The target was a response regulator receiver domain-containing protein from Chitinophaga.

Target sequence: MKKKILIVEDEFIVAEDIQLTLQRAGYEVTDIAISVPAAIQSINDRLPELVLLDIFLQGPESGLELGKELDSRAIPFIYLTANNNPQIQAAARRTNPKAFMAKPFRDKDLLANVQRALLAP

Starting nanobody, numbered sequentially along the chain: QVQLVESGGGLVQAGGSLRLSCAASGSTSIFPFMGWYRQAPGKQRDFLAVIHIDGSTRYADSVKGRFTISRDNAKNTAYLQMNSLKVEDTAVYYCAAYTGSYGGKVYWGQGTQVTVSS

Co-folded model of the target and the binder:
């Protein structure tokens, strides 16, 4: 059974790169969601085993809001971020992500973090 | 210096067709990803389509079946064929080119206006 991954990223061209990388490695991508409401709807439609989410999404609220929701549902997730703001990173850590990945990142680093997040309890 | 130049925009009647081109220059490599976005007045920039160097594509639901992205790798150029145009397709259309995950940089064109009249 392929492990199911949701991508939450509002830059579709970047999200497509991530999707192709994951698919080539044998994962299923359930959706690419561009906003927090779209991500929540997608999760309700098909429960993923891991979520990759950008802290900074278009719209009124950040990926931190989604991170809190994922934590409350015990859904594993990894933050993707270009932001080094310590206050934002501290808030993000309180949502119990499996990892942070700084943009830009390499395919092999993405795959290693995904594999580890899916194996860890 | 990478430059993306869009062309082919203009005024067209509803139901009509238009073909946009995006020529990339200033790069010694063919971009792994090229794509199209648009921005209507007062709205955020919306994704439309992306094409990988291997020819695989992805479309936004709002344009699926009406728009077709293609590319000519030898010319480092992407195209957007837009059919069955609607007034709500009126926007500035932007080309994007992306170097891939190890480089992570997205380049943008200046945009070309598309106006669809009823």
């Amino acid at each position: 059974m392929k492990k199911k991954i949701l991508i939450v990223e509002d830059e579709f061209i970047v999200a497509e790169d991530i999707q192709l990388t994951l698919q080539r490695a044998g994962y299923e991508v359930t959706d690419i969601a561009i906003s927090v409401p779209a991500a929540i709807q997608s999760i309700n439609d098909r429960l993923p085993e891991l979520v990759l989410l950008d802290i900074f999404l278009q719209g009124p609220e950040s990926g931190l809001e989604l991170g809190k929701e994922l934590d409350s549902r015990a859904i594993p997730f990894i933050y993707l971020t270009a932001n080094n703001n310590p206050q934002i990173q501290a808030a993000a850590r309180r949502t119990n992500p499996k990892a942070f990945m700084a943009k830009p990142f390499r395919d092999k680093d993405l795959l290693a973090n995904v594999q580890r997040a899916l194996l860890a309890p | 210096q990478v430059q993306l130049v869009e062309s082919g925009g203009g005024l067209v009647q509803a139901g009509g067709s238009l073909r946009l081109s995006c020529a990339a220059s200033g790069s010694t490599s063919i971009f792994p990803f090229m794509g199209w976005y648009r921005q209507a007045p007062g709205k955020q920039r919306d994704f439309l389509a992306v094409i990988h160097i291997d020819g695989s594509t992805r479309y936004a639901d709002s344009v699926k079946g009406r728009f077709t992205i293609s590319r000519d790798n030898a010319k480092n150029t992407a195209y957007l064929q837009m059919n069955s145009l609607k007034v709500e397709d009126t926007a500035v259309y932007y080309c994007a080119a992306y170097t891939g995950s190890y480089g992570g940089k997205v380049y943008w064109g200046q945009g070309t206006q598309v106006t669809v009249s009823s």

All structures and binding outcomes below were computed, and none was measured in an experiment.

## Step 1: CDR1 and CDR3

F33Y+G103E gave a large predicted gain and became the current lead. Binder F33 had rested on target helix residues I13, E16, D17 and L20. Tyrosine kept all but E16 and added a hydrogen bond to D17, which suits its hydroxyl. Binder S101 gained contacts with target F105, while binder D54 lost its salt bridge to target R24. Position 103 still only grazed target P104, so Y33 was the likelier, though unproven, cause.

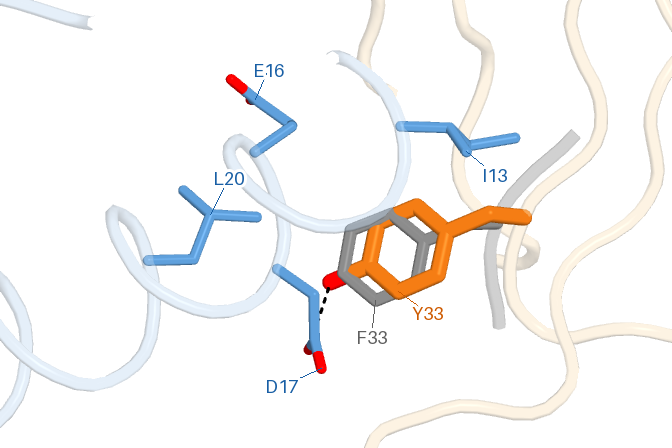
F33Y near I13, E16, D17 and L20, with the old side chain gray, the new one orange and target residues blue. The close-ups each come from a single predicted structure, whose polar contacts are dashed; the description keeps to bonds found in a majority of the models.

## Step 2: All three CDRs

Y33R+V50R+E103M produced a large predicted loss, and no reliable complex was modelled. Binder Y33 and CDR2 residue V50 had both lain against target I13. Arginines may have fitted this nonpolar spot poorly, despite the acidic residues nearby.

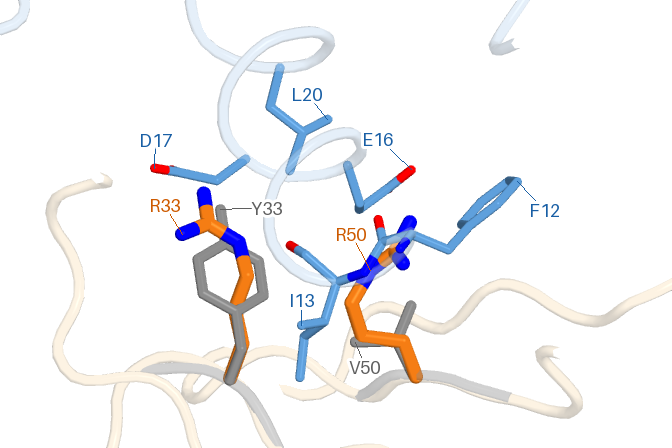
Y33R and V50R, overlaid on the earlier pose, near target F12, I13, E16, D17 and L20.

## Step 3: Positions 33 and 98

With Y33V+Y98R, the predicted loss was large and the binding mode unresolved. Binder Y98, in CDR3, had covered target I13, V14 and D17. The pair removed both tyrosine rings from this part of the helix, probably leaving it poorly covered.

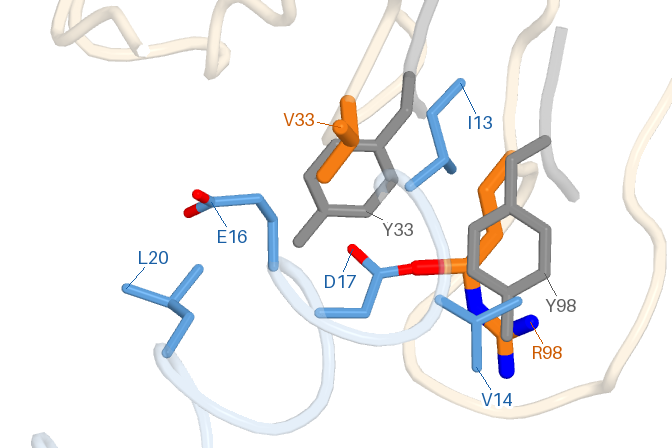
Y98R and Y33V near target I13, V14, E16, D17 and L20.

## Step 4: Positions 102 and 104

Y102R+G104S led to a large predicted loss. Binder Y102 had leaned on target R106 and formed a main-chain hydrogen bond with F105, whereas arginine only skimmed P104 and F105. Repulsion from R106 may have contributed. Binder S104 settled against target P104, but framework W108 lost contact with target E11.

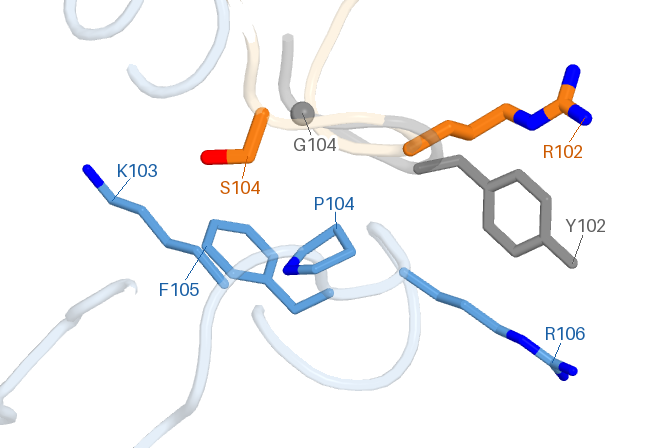
Y102R and G104S near target K103, P104, F105 and R106.

## Step 5: Positions 101 and 104

A large predicted loss followed S101E+G104K, with no dependable pose. Binder S101 had hydrogen-bonded to target D17, D107 and the F105 backbone, so glutamate would have put a negative charge between aspartates. Lysine also replaced a flexible CDR3 glycine beside target P104.

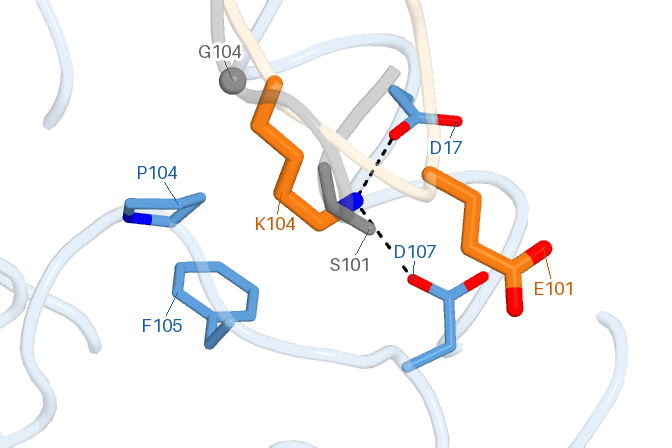
S101E and G104K near target D17, P104, F105 and D107.

## Step 6: Positions 50 and 101

V50I+S101H left predicted binding essentially unchanged, and the current lead was retained. Binder I50 added target F12 to valine's contacts with I13 and E16. H101 gave up serine's side-chain bond to the F105 backbone, but hydrogen-bonded to target D17 and D107 and reached T21. A larger polar residue thus appeared tolerable here.

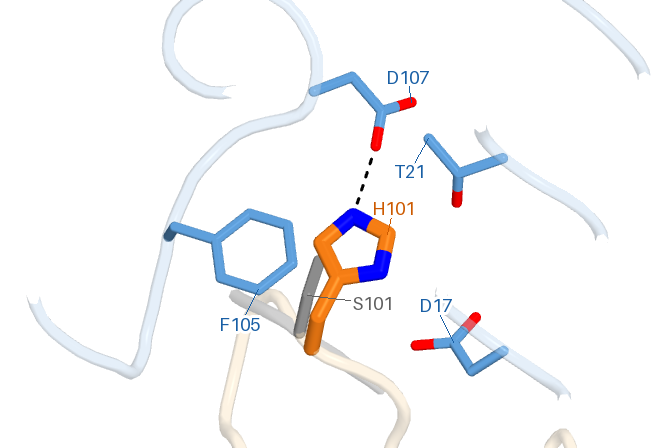
S101H near target D17, T21, F105 and D107.

## Step 7: Positions 33 and 102

Y33R+Y102M resulted in a large predicted loss and an uncertain pose. It removed the binder tyrosines that met target I13, D17 and L20 on the helix and R106 on the loop. Although arginine could in principle pair with D17, it lacked the ring's broad packing surface.

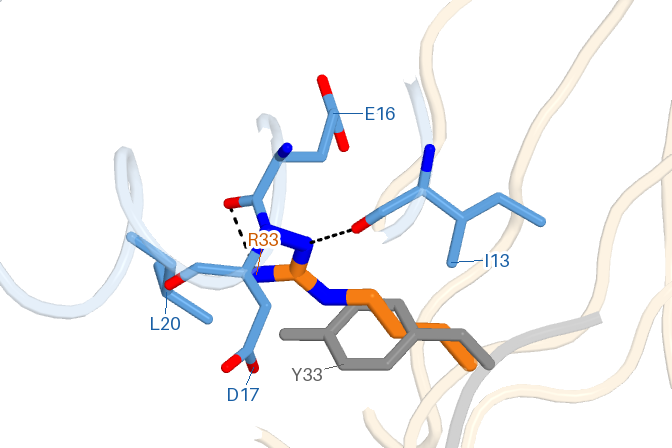
Y33R near target I13, E16, D17 and L20.

## Step 8: Positions 98 and 101

For Y98R+S101V, the outcome was a large predicted loss, without a credible complex. Arginine put a charge where binder Y98 had covered the nonpolar target residues I13 and V14. Valine could not replace the S101 hydroxyl that bonded to target D107.

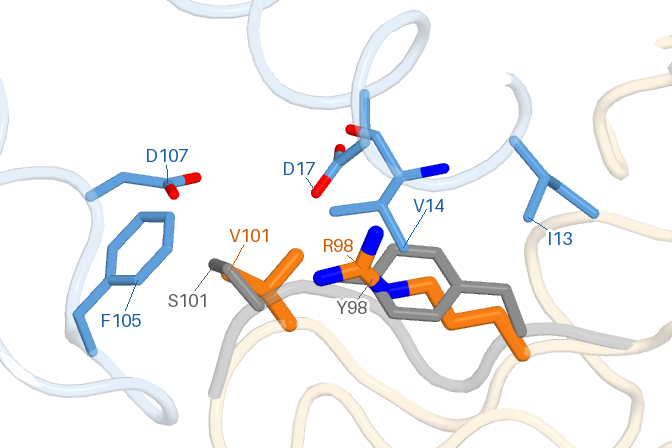
S101V and Y98R, overlaid on the earlier pose, near target I13, V14, D17, F105 and D107.

## Step 9: CDR1 and CDR2

T28S+V50S brought a clear predicted gain and became the current lead. Binder S50 stayed against target I13 and turned valine's packing on E16 into a hydrogen bond. Binder Y33 picked up E16 and released L20, while binder R58 lost its salt bridge to E16 and S101 its backbone bond to D17. Position 28 made no lasting contact before or after, which suggested, without proving, that S50 was responsible.

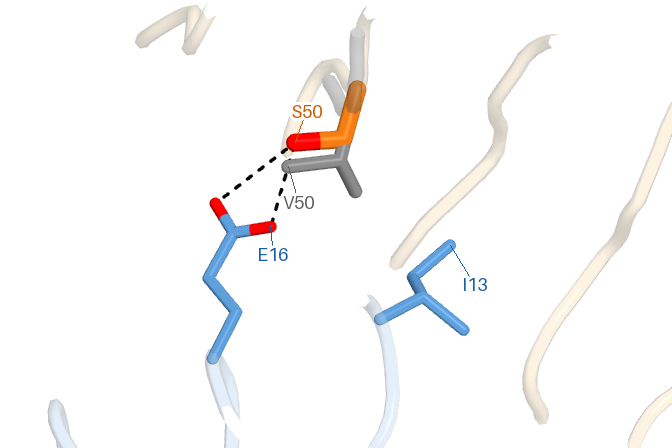
V50S near target I13 and E16.

## Step 10: Positions 33, 50 and 102

Y33Q+S50T+Y102R caused a large predicted loss. Binder Q33 and T50 each touched only target I13, so the hydrogen bonds to D17 and E16 disappeared, even though both new side chains could donate one. R102 bonded to the target F105 backbone but lost tyrosine's contact with R106.

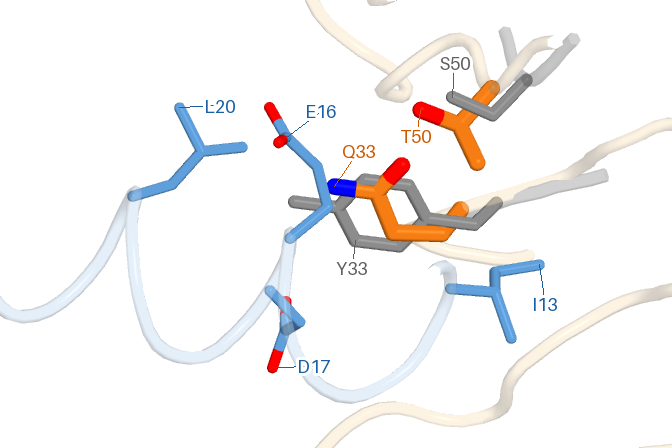
Y33Q and S50T near target I13, E16, D17 and L20.

## Step 11: Positions 33, 58 and 103

Y33I+R58E+E103G showed a large predicted loss and could not be placed reliably. Binder R58, in CDR2, had contacted target F12 and E16 and hydrogen-bonded to Q19. Glutamate there may have repelled E16, while I33 had no hydroxyl for target D17.

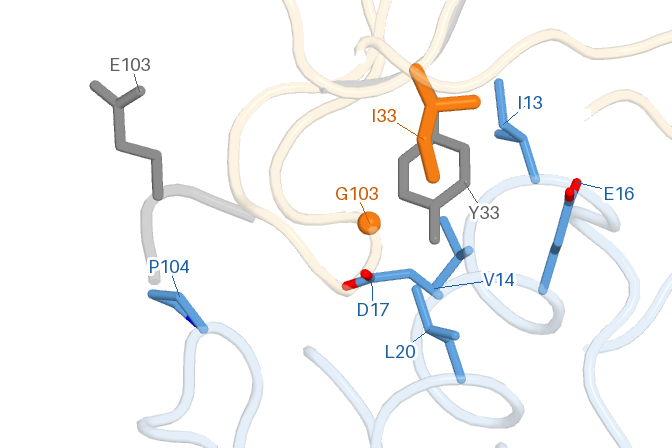
Y33I and E103G, overlaid on the earlier pose, near target I13, V14, E16, D17, L20 and P104.

## Step 12: The same three positions

The predicted loss from Y33A+R58L+E103D was large. Binder A33 reached only target I13, L58 kept F12 and E16 but not Q19, and D103 remained marginal. Binder S101 also parted from target F105. Added binder contacts, from H52 to L20, D54 to R24 and V106 to I13, apparently did not compensate.

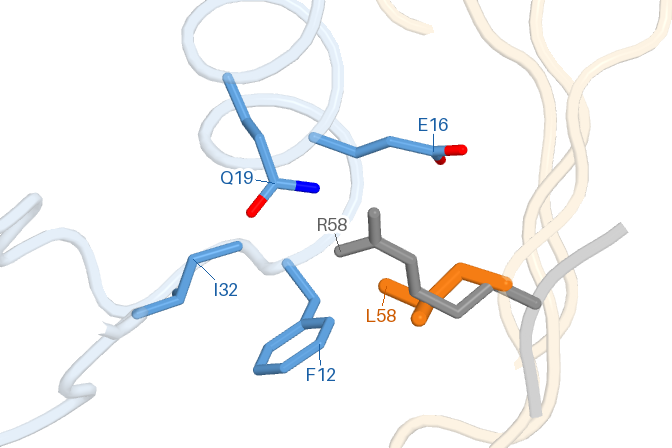
R58L near target F12, E16, Q19 and I32.

## Step 13: Positions 98 and 101

Y98L+S101R yielded a large predicted loss, with no trustworthy pose. Leucine was nonpolar but perhaps too small to span target I13, V14 and D17 as binder Y98 had. Arginine may have been too long for serine's niche by target F105 and D107.

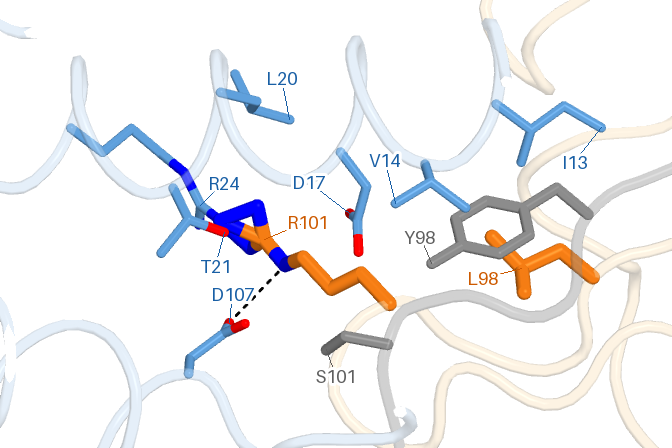
S101R and Y98L near target I13, V14, D17, L20, T21, R24 and D107.

## Step 14: CDR2 and CDR3

H52Y+R58K+Y98N registered a large predicted loss, and its pose was undetermined. Binder H52 had only brushed target L20, and lysine preserved the charge of R58. Removing the Y98 ring from target I13 and V14 was therefore a plausible cause, though it was not isolated.

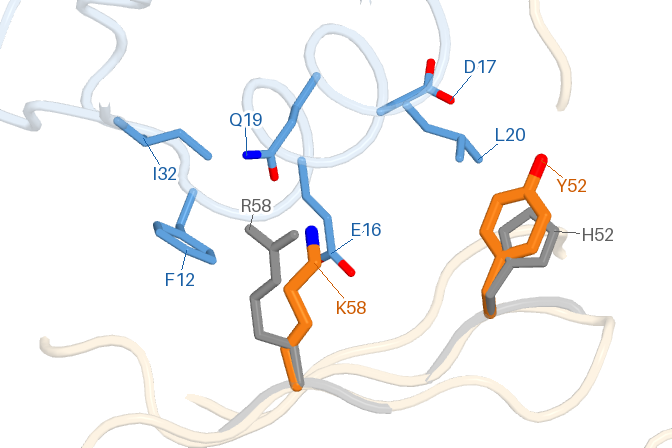
R58K and H52Y, overlaid on the earlier pose, near target F12, E16, D17, Q19, L20 and I32.

## Step 15: All three CDRs

P32K+R58Q+Y102V delivered a clear predicted gain and became the current lead. Binder P32, in CDR1, had made no stable contact, whereas lysine formed a salt bridge with target D17. Q58 kept target E16 but released F12 and Q19, and V102 traded packing on R106 for a main-chain bond with F105. The new charge pair suited the acidic helix, but its share of the gain was unknown.

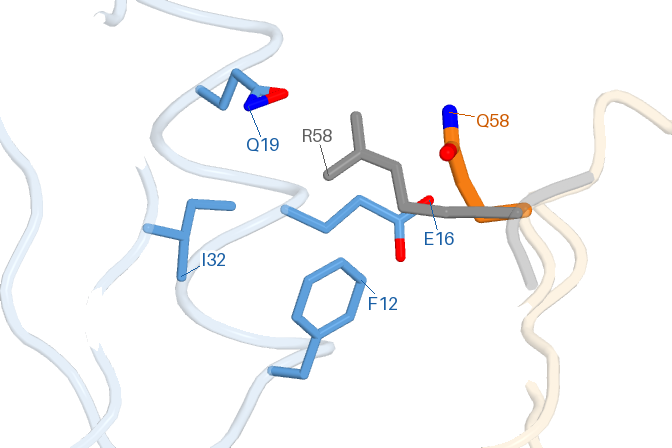
R58Q near target F12, E16, Q19 and I32.

## Step 16: Positions 50 and 101

S50G+S101T ended in a large predicted loss. Binder G50 had no hydroxyl for target E16, and T101 held F105 but lost the bond to D107. Binder Y33 no longer hydrogen-bonded to D17, and Q58 left E16. New contacts, including a salt bridge from binder K32 to target D107, did not appear to offset this.

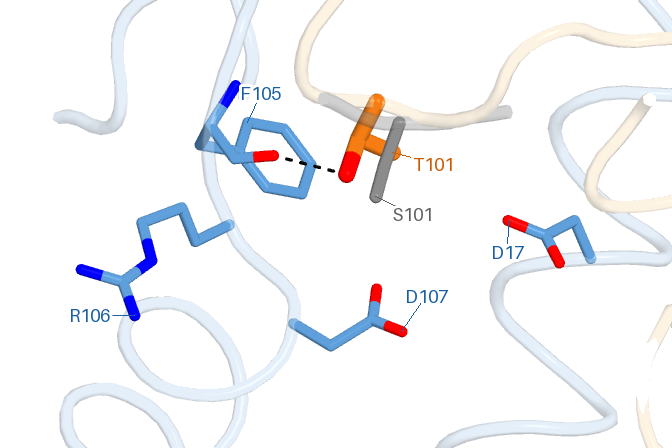
S101T near target D17, F105, R106 and D107.

## The final design and the target's preferences

The best design came from step 15 and carried T28S+P32K+F33Y+V50S+R58Q+Y102V+G103E. It showed a large predicted gain over the start, with a confidently modelled interface.

Final sequence: QVQLVESGGGLVQAGGSLRLSCAASGSSSIFKYMGWYRQAPGKQRDFLASIHIDGSTQYADSVKGRFTISRDNAKNTAYLQMNSLKVEDTAVYYCAAYTGSVEGKVYWGQGTQVTVSS

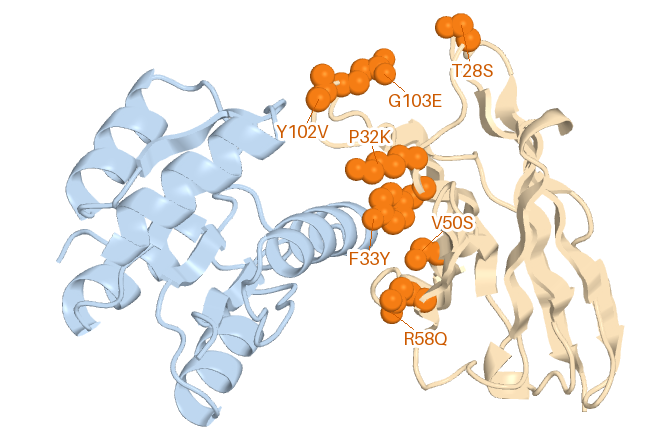
The final complex, with the target pale blue, the binder pale orange and side chains that differ from the start as orange spheres.

The predictions favored aromatic cover for the nonpolar target residues F12, I13 and V14, supplied by binder Y33 and Y98 and by framework Y37 and F47, which were never varied. They also favored hydrogen-bond donors for the target's acidic residues: Y33 and K32 for D17, S50 for E16, and S101 for D107. Binder positions 101 and 102 held the target F105 backbone. Histidine appeared tolerable at 101, as did valine at 102 and glutamine at 58.

The predictions argued against replacing Y33 or Y98, since every such variant showed a large loss. Losses also accompanied glutamate at 58 or 101, arginine at 50, 101 or 102, and even the modest swaps of serine for threonine at 50 or 101. Because mutations always came in combination, these preferences remained inferences.